Mutating a nanobody against a Planctomycetota RNA-binding protein

The starting design is a 120-residue nanobody that sits against a largely helical patch of an RNA-binding protein from a Planctomycetota bacterium. The structures and binding effects described here, however plausible, are only predictions.

Target sequence: MAGSNEISRRDGLTLAQAVKAAGLAETGGQGKFIIREGQIRVNGVPETKPGAQLKVGDRIAMDGEPEWIVTE

Starting nanobody: QVQLVETGGGLVQAGGSLRLSCAASGNNFSAYSMGWFRQAPGKQRELVAAIFRRGSTRYADSVKGRFTISRDNTKGSVYLQMNSLKPEDTAVYYCAATGDEESDGDDIYWGRGTQVTVSS

The two are predicted to dock like this:
């Protein structure tokens, strides 16, 4: 599970995009609301801005879900 | 762009009910995810309920079983039925809307808020 949970940053990746790509939300709107609610942690710290830019090595977590890591 | 106007707030006794309404102006209401957030003095704004484009819903644990969100895509409106109100529900309630695409550039559109005060 851990080694297979990766999201490529490519030319740029926002938290909302990552949450959707990880399947933590079914739609972009759902993702934005759960981020604003404070349900998503980046490197262990709640992040409430859906547009927050992610960097390689960032870890994204939500309670009850596998952790995801941002890669190249 | 969308404008959101909340109505239905007021003063109510504990155990009572209120129904909030949010009128959304603009085209494509059915494409938005809609929600209600609330903010009590000195606290962060928190999600109360959301209703998504396809009709699924999400509720804060503190309101499950007491509050019901609904939408009317024909009228461009979203509603929050609040039953069994408690003093802890006292807050400004904000209608919220966001586009359904994570890369559409939109953050969250907010209404001006409506005050709900629950007296013991």
């Amino acid at each position: 599970m851990a080694g297979s949970n990766e999201i490529s940053r490519r030319d740029g990746l926002t938290l909302a995009q990552a949450v959707k790509a990880a399947g933590l939300a079914e739609t972009g709107g759902q993702g934005k609301f759960i981020i604003r609610e404070g349900q998503i942690r980046v490197n262990g710290v709640p992040e409430t801005k859906p547009g927050a830019q992610l960097k390689v090595g960032d870890r994204i977590a939500m309670d009850g879900e596998p952790e995801w890591i941002v890669t190249e | 762009q969308v404008q959101l106007v909340e109505t239905g707030g007021g003063l109510v006794q504990a155990g009572g009910s209120l129904r909030l309404s949010c009128a959304a102006s603009g085209n494509n209401f059915s494409a938005y995810s809609m929600g209600w957030f609330r903010q009590a003095p000195g606290k962060q704004r928190e999600l109360v309920a959301a209703i998504f484009r396809r009709g699924s819903t999400r509720y804060a644990d503190s309101v499950k079983g007491r509050f019901t969100i609904s939408r009317d895509n024909t009228k461009g409106s979203v509603y929050l039925q609040m039953n069994s109100l408690k003093p802890e529900d006292t807050a400004v309630y904000y209608c919220a809307a966001t586009g359904d695409e994570e890369s559409d550039g939109d953050d969250i559109y907010w209404g001006r808020g409506t005050q709900v005060t629950v007296s013991s």

Numbering is sequential along each chain, with no antibody scheme. The binder's F37, A50, F52, A96, T98 and I108 surround target F33, while its acidic CDR3 reaches target K20 and K32. Each mutant is made from the reference, the best design so far, which is initially this one.

1. The mutations are G to E at position 99 and D to T at position 100, in CDR3. G99 only grazes the target, while D100 hydrogen-bonds to target T27 and G28. This mutant is probably a worse binder. It has no reliable pose, so neither mutation can be singled out.

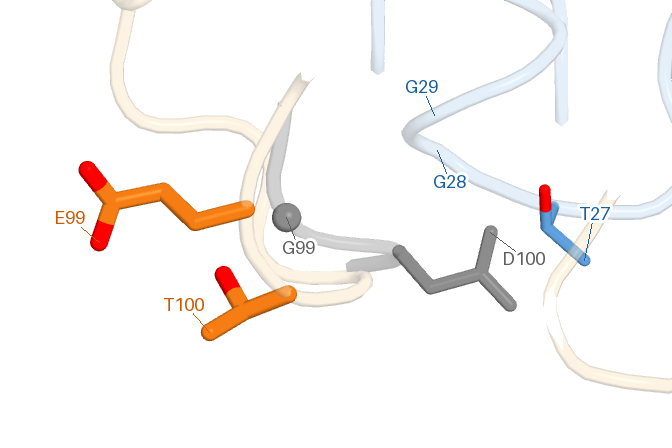
Positions 99 (G to E) and 100 (D to T) near target T27, G28 and G29, with old side chains gray, new ones orange and target residues blue. Dashes in these pictures mark polar contacts in a single prediction; the description keeps to bonds found in a majority of the models.

2. This mutant changes D to Y at position 100, E to F at 102 and D to S at 106. D100 meets target T27, E102 forms a salt bridge with target K20, and the D106 backbone bonds to target K32. The mutations are predicted to weaken binding. The pose is uncertain, but removing three acids near target lysines may be costly.

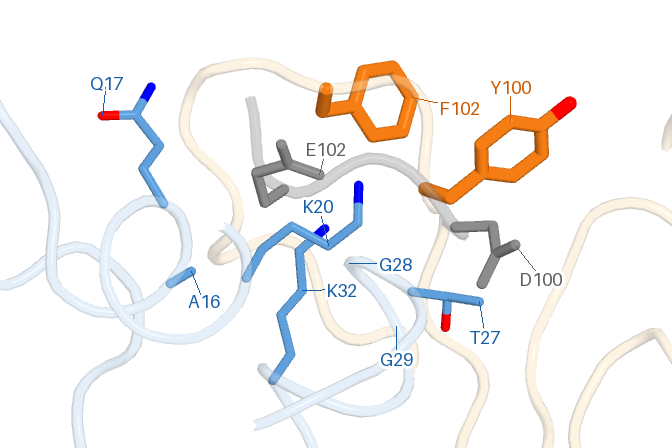
Positions 100 (D to Y) and 102 (E to F), overlaid on the reference pose, near target K20, T27 and K32.

3. Here A becomes W at position 50, T becomes N at 98 and S becomes Q at 103. A50 in CDR2 and T98 both touch target F33, and S103 touches target Q17. The modelled interface is likely worse than the reference's. No dependable pose emerges, though tryptophan could crowd target F33.

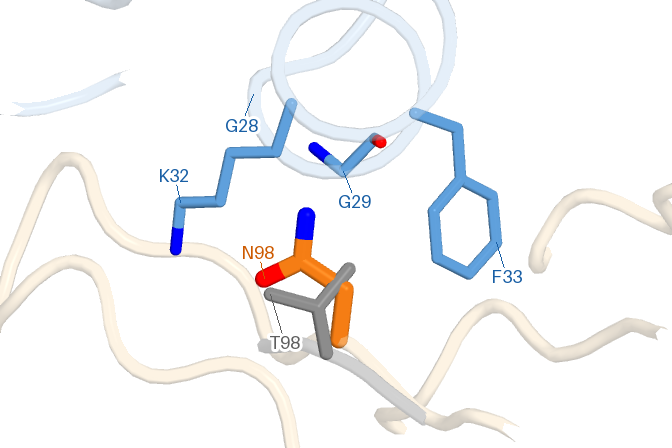
Position 98 (T to N), overlaid on the reference pose, near target G29, K32 and F33.

4. The mutation is E to D at position 102, where glutamate lies against target A16, Q17 and K20. Predicted affinity is essentially unaltered. The shorter acid still touches Q17 and K20 but loses the salt bridge, suggesting that nearby negative charge may suffice. The reference keeps E102.

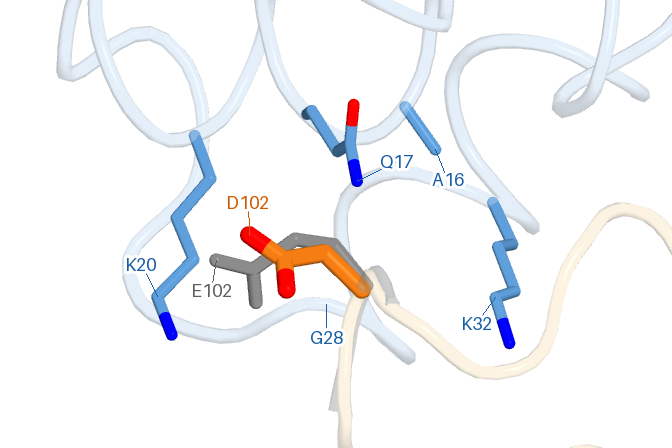
Position 102 (E to D) near target A16, Q17 and K20.

5. This mutant combines T to Y at position 98, E to G at 102 and I to E at 108. T98 and I108 flank target F33, and E102 pairs with target K20. Introduced into the reference, these produce a predicted loss in binding. The placement is unresolved, but disturbing both nonpolar packing and a charge pair is a plausible cause.

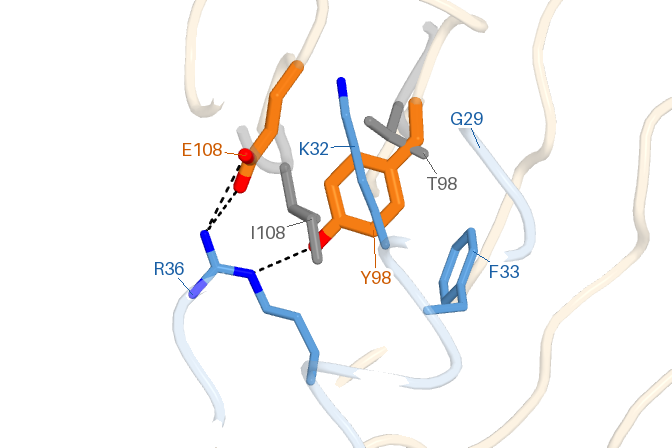
Positions 98 (T to Y) and 108 (I to E) near target K32, F33 and R36.

6. Next is D to E at position 104, whose aspartate forms a salt bridge with target K32. With this mutation, predicted affinity is roughly preserved. The charge is retained, but the pose is too uncertain to tell whether the bridge survives. The reference stays.

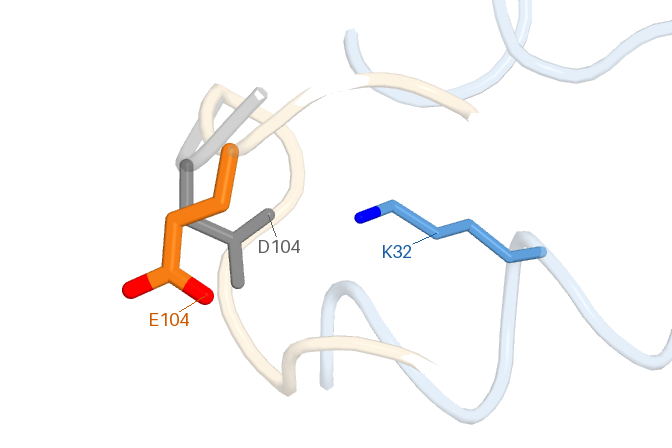
Position 104 (D to E) near target K32.

7. The mutations are E to P at position 101 and S to L at 103. The E101 backbone bonds to target K32, and S103 rests on target Q17. The result is probably a worse binder. No trustworthy pose explains it, although proline could distort the loop.

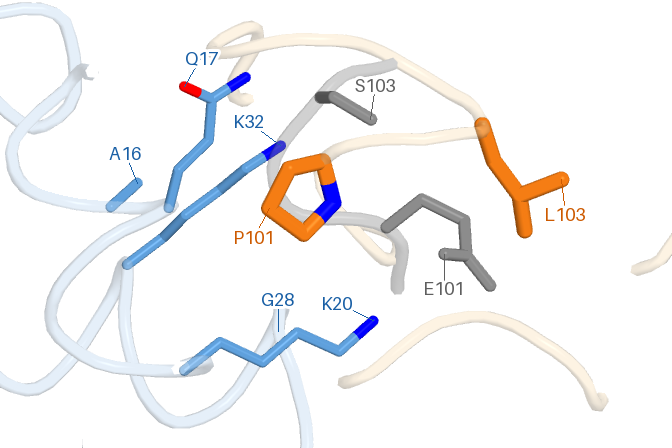
Positions 101 (E to P) and 103 (S to L) near target Q17, K20 and K32.

8. This mutant changes S to A at position 33 in CDR1, D to E at 100 and S to D at 103. The old residues touch target G29, T27 and G28, and Q17, respectively. The trio is predicted to make the nanobody bind better. A33 now also reaches target F33, E100 adds hydrogen bonds to the target G29 backbone, and D103 stays on target Q17. Exposed backbone at the start of a helix suits an acid, which may help, but credit cannot be divided. All three enter the reference.

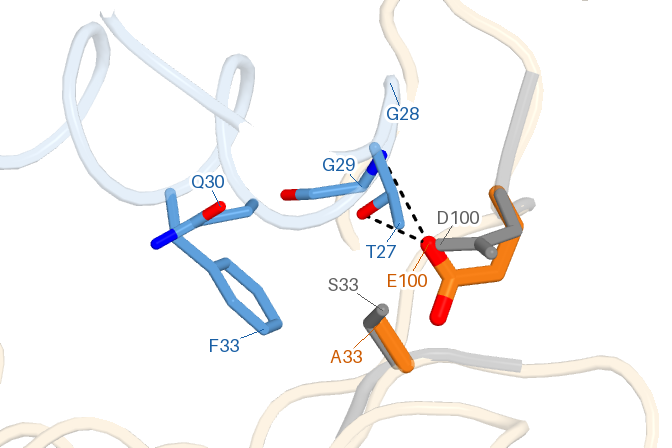
Positions 100 (D to E) and 33 (S to A) near target T27, G29 and F33.

9. The mutation is E to G at position 102 alone, removing the side chain that pairs with target K20. The computed interface is likely poorer than the reference's. Glycine makes no lasting contact, and binder E101 and D104 lose their bonds to target K32. The glutamate may therefore steady the surrounding loop.

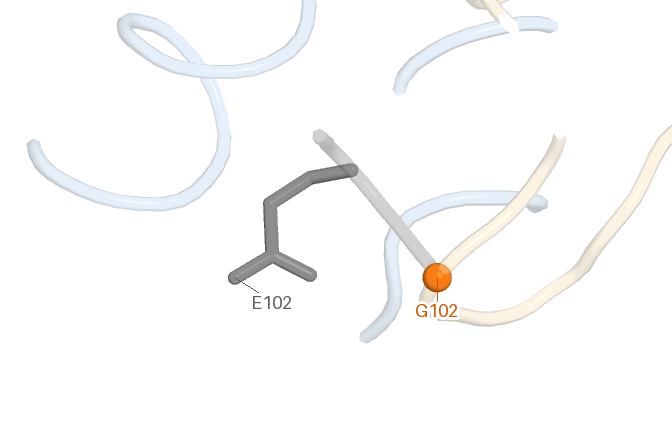
Position 102 (E to G), with the old binder overlaid on the new pose and no target residue close enough to draw.

10. Here G becomes L at position 99, whose backbone bonds to target K32. Predicted affinity is improved. Leucine keeps that bond and adds no contact of its own, while neighbouring bonds to K32 rearrange. The contacts offer no clear explanation, though replacing glycine may stiffen CDR3. L99 is carried forward.

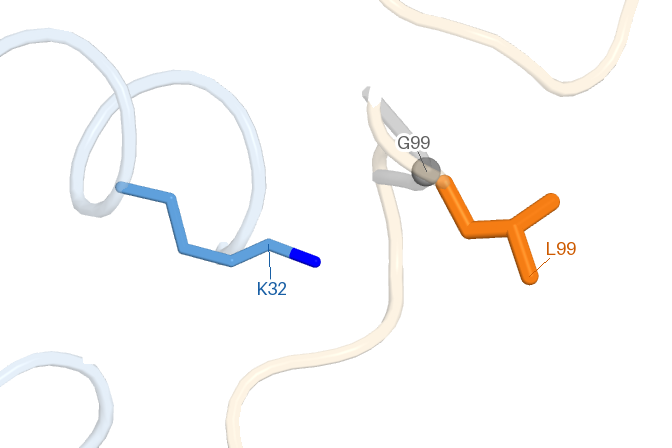
Position 99 (G to L) near target K32.

11. The mutations are F to S at position 52 and D to S at 104. In this reference F52 leans on target Q30, and D104 only brushes target T14 and Q17. Together they produce a predicted gain in binding. S52 touches target T27, S104 hydrogen-bonds to target K32, and framework L47 reaches target F33. Smaller side chains may let the binder settle differently, though neither is tested alone. Both join the reference.

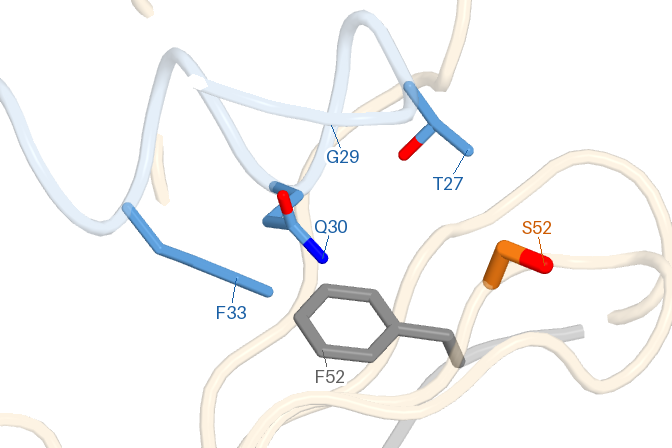
Position 52 (F to S) near target T27, Q30 and F33.

12. Next is G to L at position 105, where the backbone bonds to target K32. With this mutation, predicted affinity slips. Leucine finds no stable contact, S104 releases target K32, and D106 leaves target P50 and G51. This turn probably needs glycine's small size or flexibility.

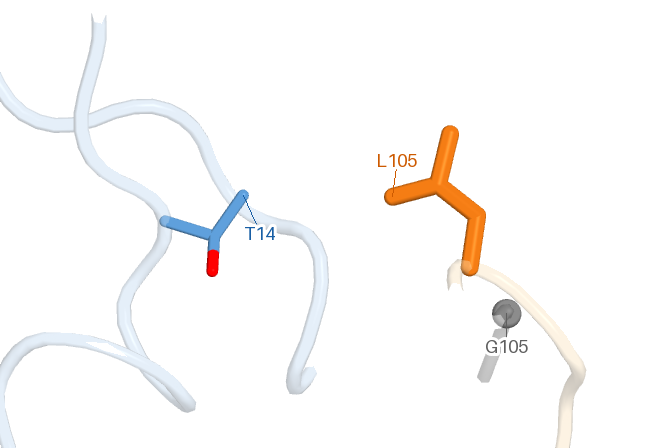
Position 105 (G to L) near target T14.

13. This mutant changes S to A at position 56 and E to R at 100. S56 in CDR2 hydrogen-bonds to target E26, and E100 to target T27 and G29. It is probably a far worse binder. No pose is convincing, but losing a hydroxyl and reversing the charge at the helix start could both contribute.

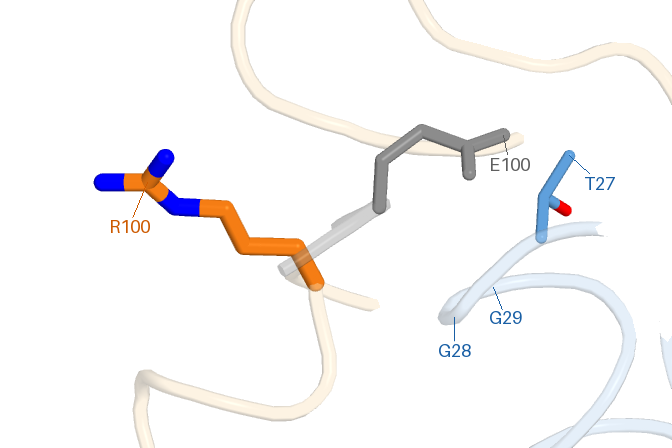
Position 100 (E to R) near target T27, G28 and G29.

14. Here S becomes Y at position 56, R becomes S at 58 and G becomes W at 105. S56 bonds to target E26, R58 to target Q30 and the L24 backbone, and G105 to target K32. The set is predicted to make binding much weaker. Y56 lies on target E26 and T27 without the hydrogen bond, S58 hardly reaches target Q30, and W105 holds no contact. Binder E100 also loses bonds, so the cost is plausibly spread over several polar anchors.

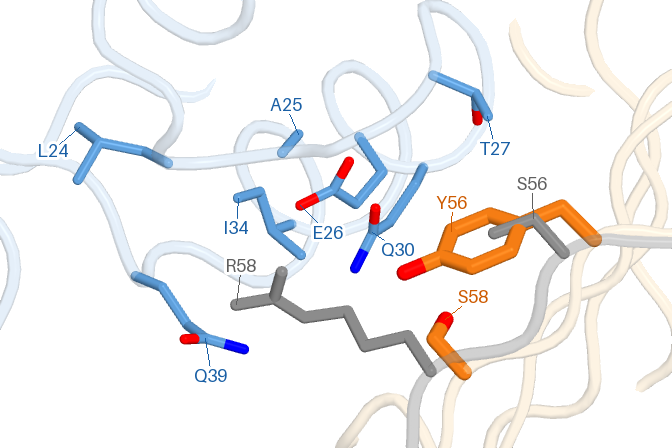
Positions 58 (R to S) and 56 (S to Y) near target L24, E26, T27 and Q30.

15. The mutation is T to V at position 98, which sits against target G29, K32 and F33. The modelled interface is likely better than the reference's. Valine keeps all three contacts. Threonine's hydroxyl has no target partner in this reference, so a methyl group of similar size probably suits the site better. V98 is adopted.

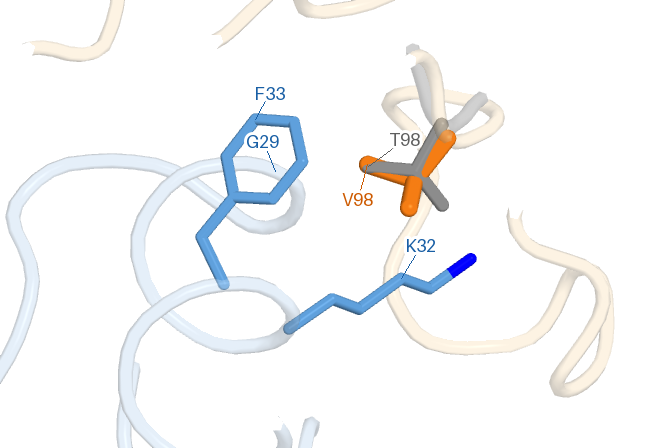
Position 98 (T to V) near target G29, K32 and F33.

16. Next is E to Y at position 102, replacing the acid that touches target A16 and Q17 and pairs with K20. Predicted affinity is compromised. Tyrosine contacts target K20 and G28 but cannot form a salt bridge. Since aspartate is tolerated here and glycine is not, charge seems to matter more than bulk.

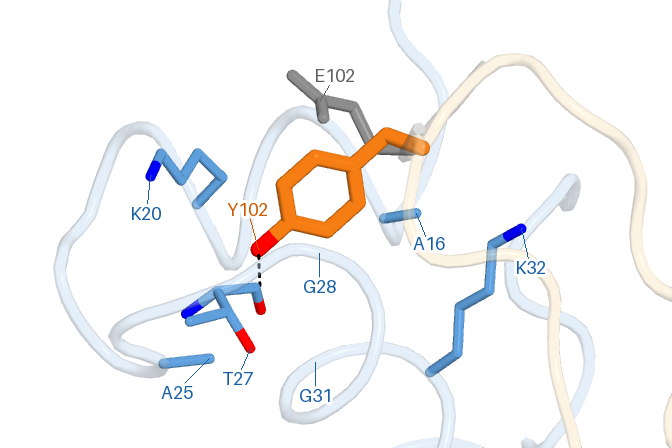
Position 102 (E to Y) near target A16, K20 and G28.

17. The mutation is G to T at position 35 in CDR1, where glycine scarcely meets target F33. Introduced into the reference, it produces a large predicted loss in binding. Threonine contacts the ring, but L47 loses it and binder A33 leaves target G29. The added side chain probably occupies space that target F33 needs.

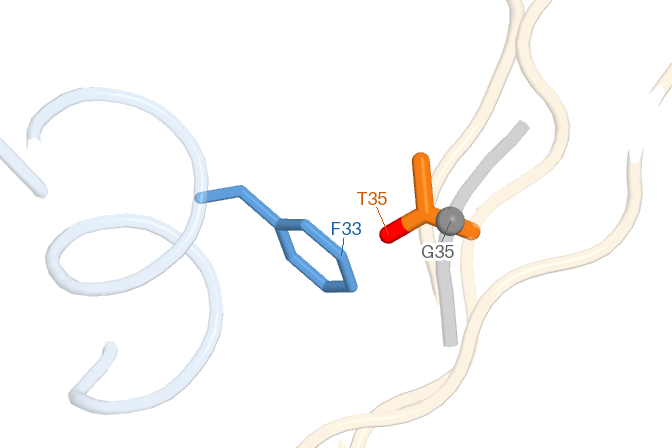
Position 35 (G to T) near target F33.

The best design is mutant 15, predicted to bind far better than the start, with a confidently modelled interface. It carries A33, S52, V98, L99, E100, D103 and S104.

Final nanobody: QVQLVETGGGLVQAGGSLRLSCAASGNNFSAYAMGWFRQAPGKQRELVAAISRRGSTRYADSVKGRFTISRDNTKGSVYLQMNSLKPEDTAVYYCAAVLEEEDSGDDIYWGRGTQVTVSS

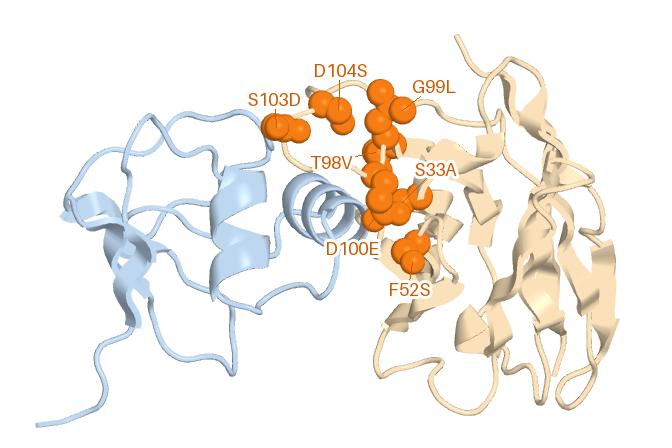
The final complex, with the target pale blue, the binder pale orange and side chains that differ from the start as orange spheres.

The predictions favor a nonpolar pocket for target F33, lined by binder F37, L47, A50, V98 and I108, with G35 leaving room. They favor an acid at binder position 102 facing target K20, and a CDR3 that offers target K32 several backbone bonds and the S104 hydroxyl, with leucine at 99 and glycine at 105. Binder E100, S56 and R58 supply hydrogen bonds along target L24 to G29 and appear worth keeping, although they are only changed alongside other positions. The predictions argue against adding side chains at 35 or 105, removing the charge at 102 and, less certainly, placing bulky aromatics at 50 or 98 or a positive charge at 100.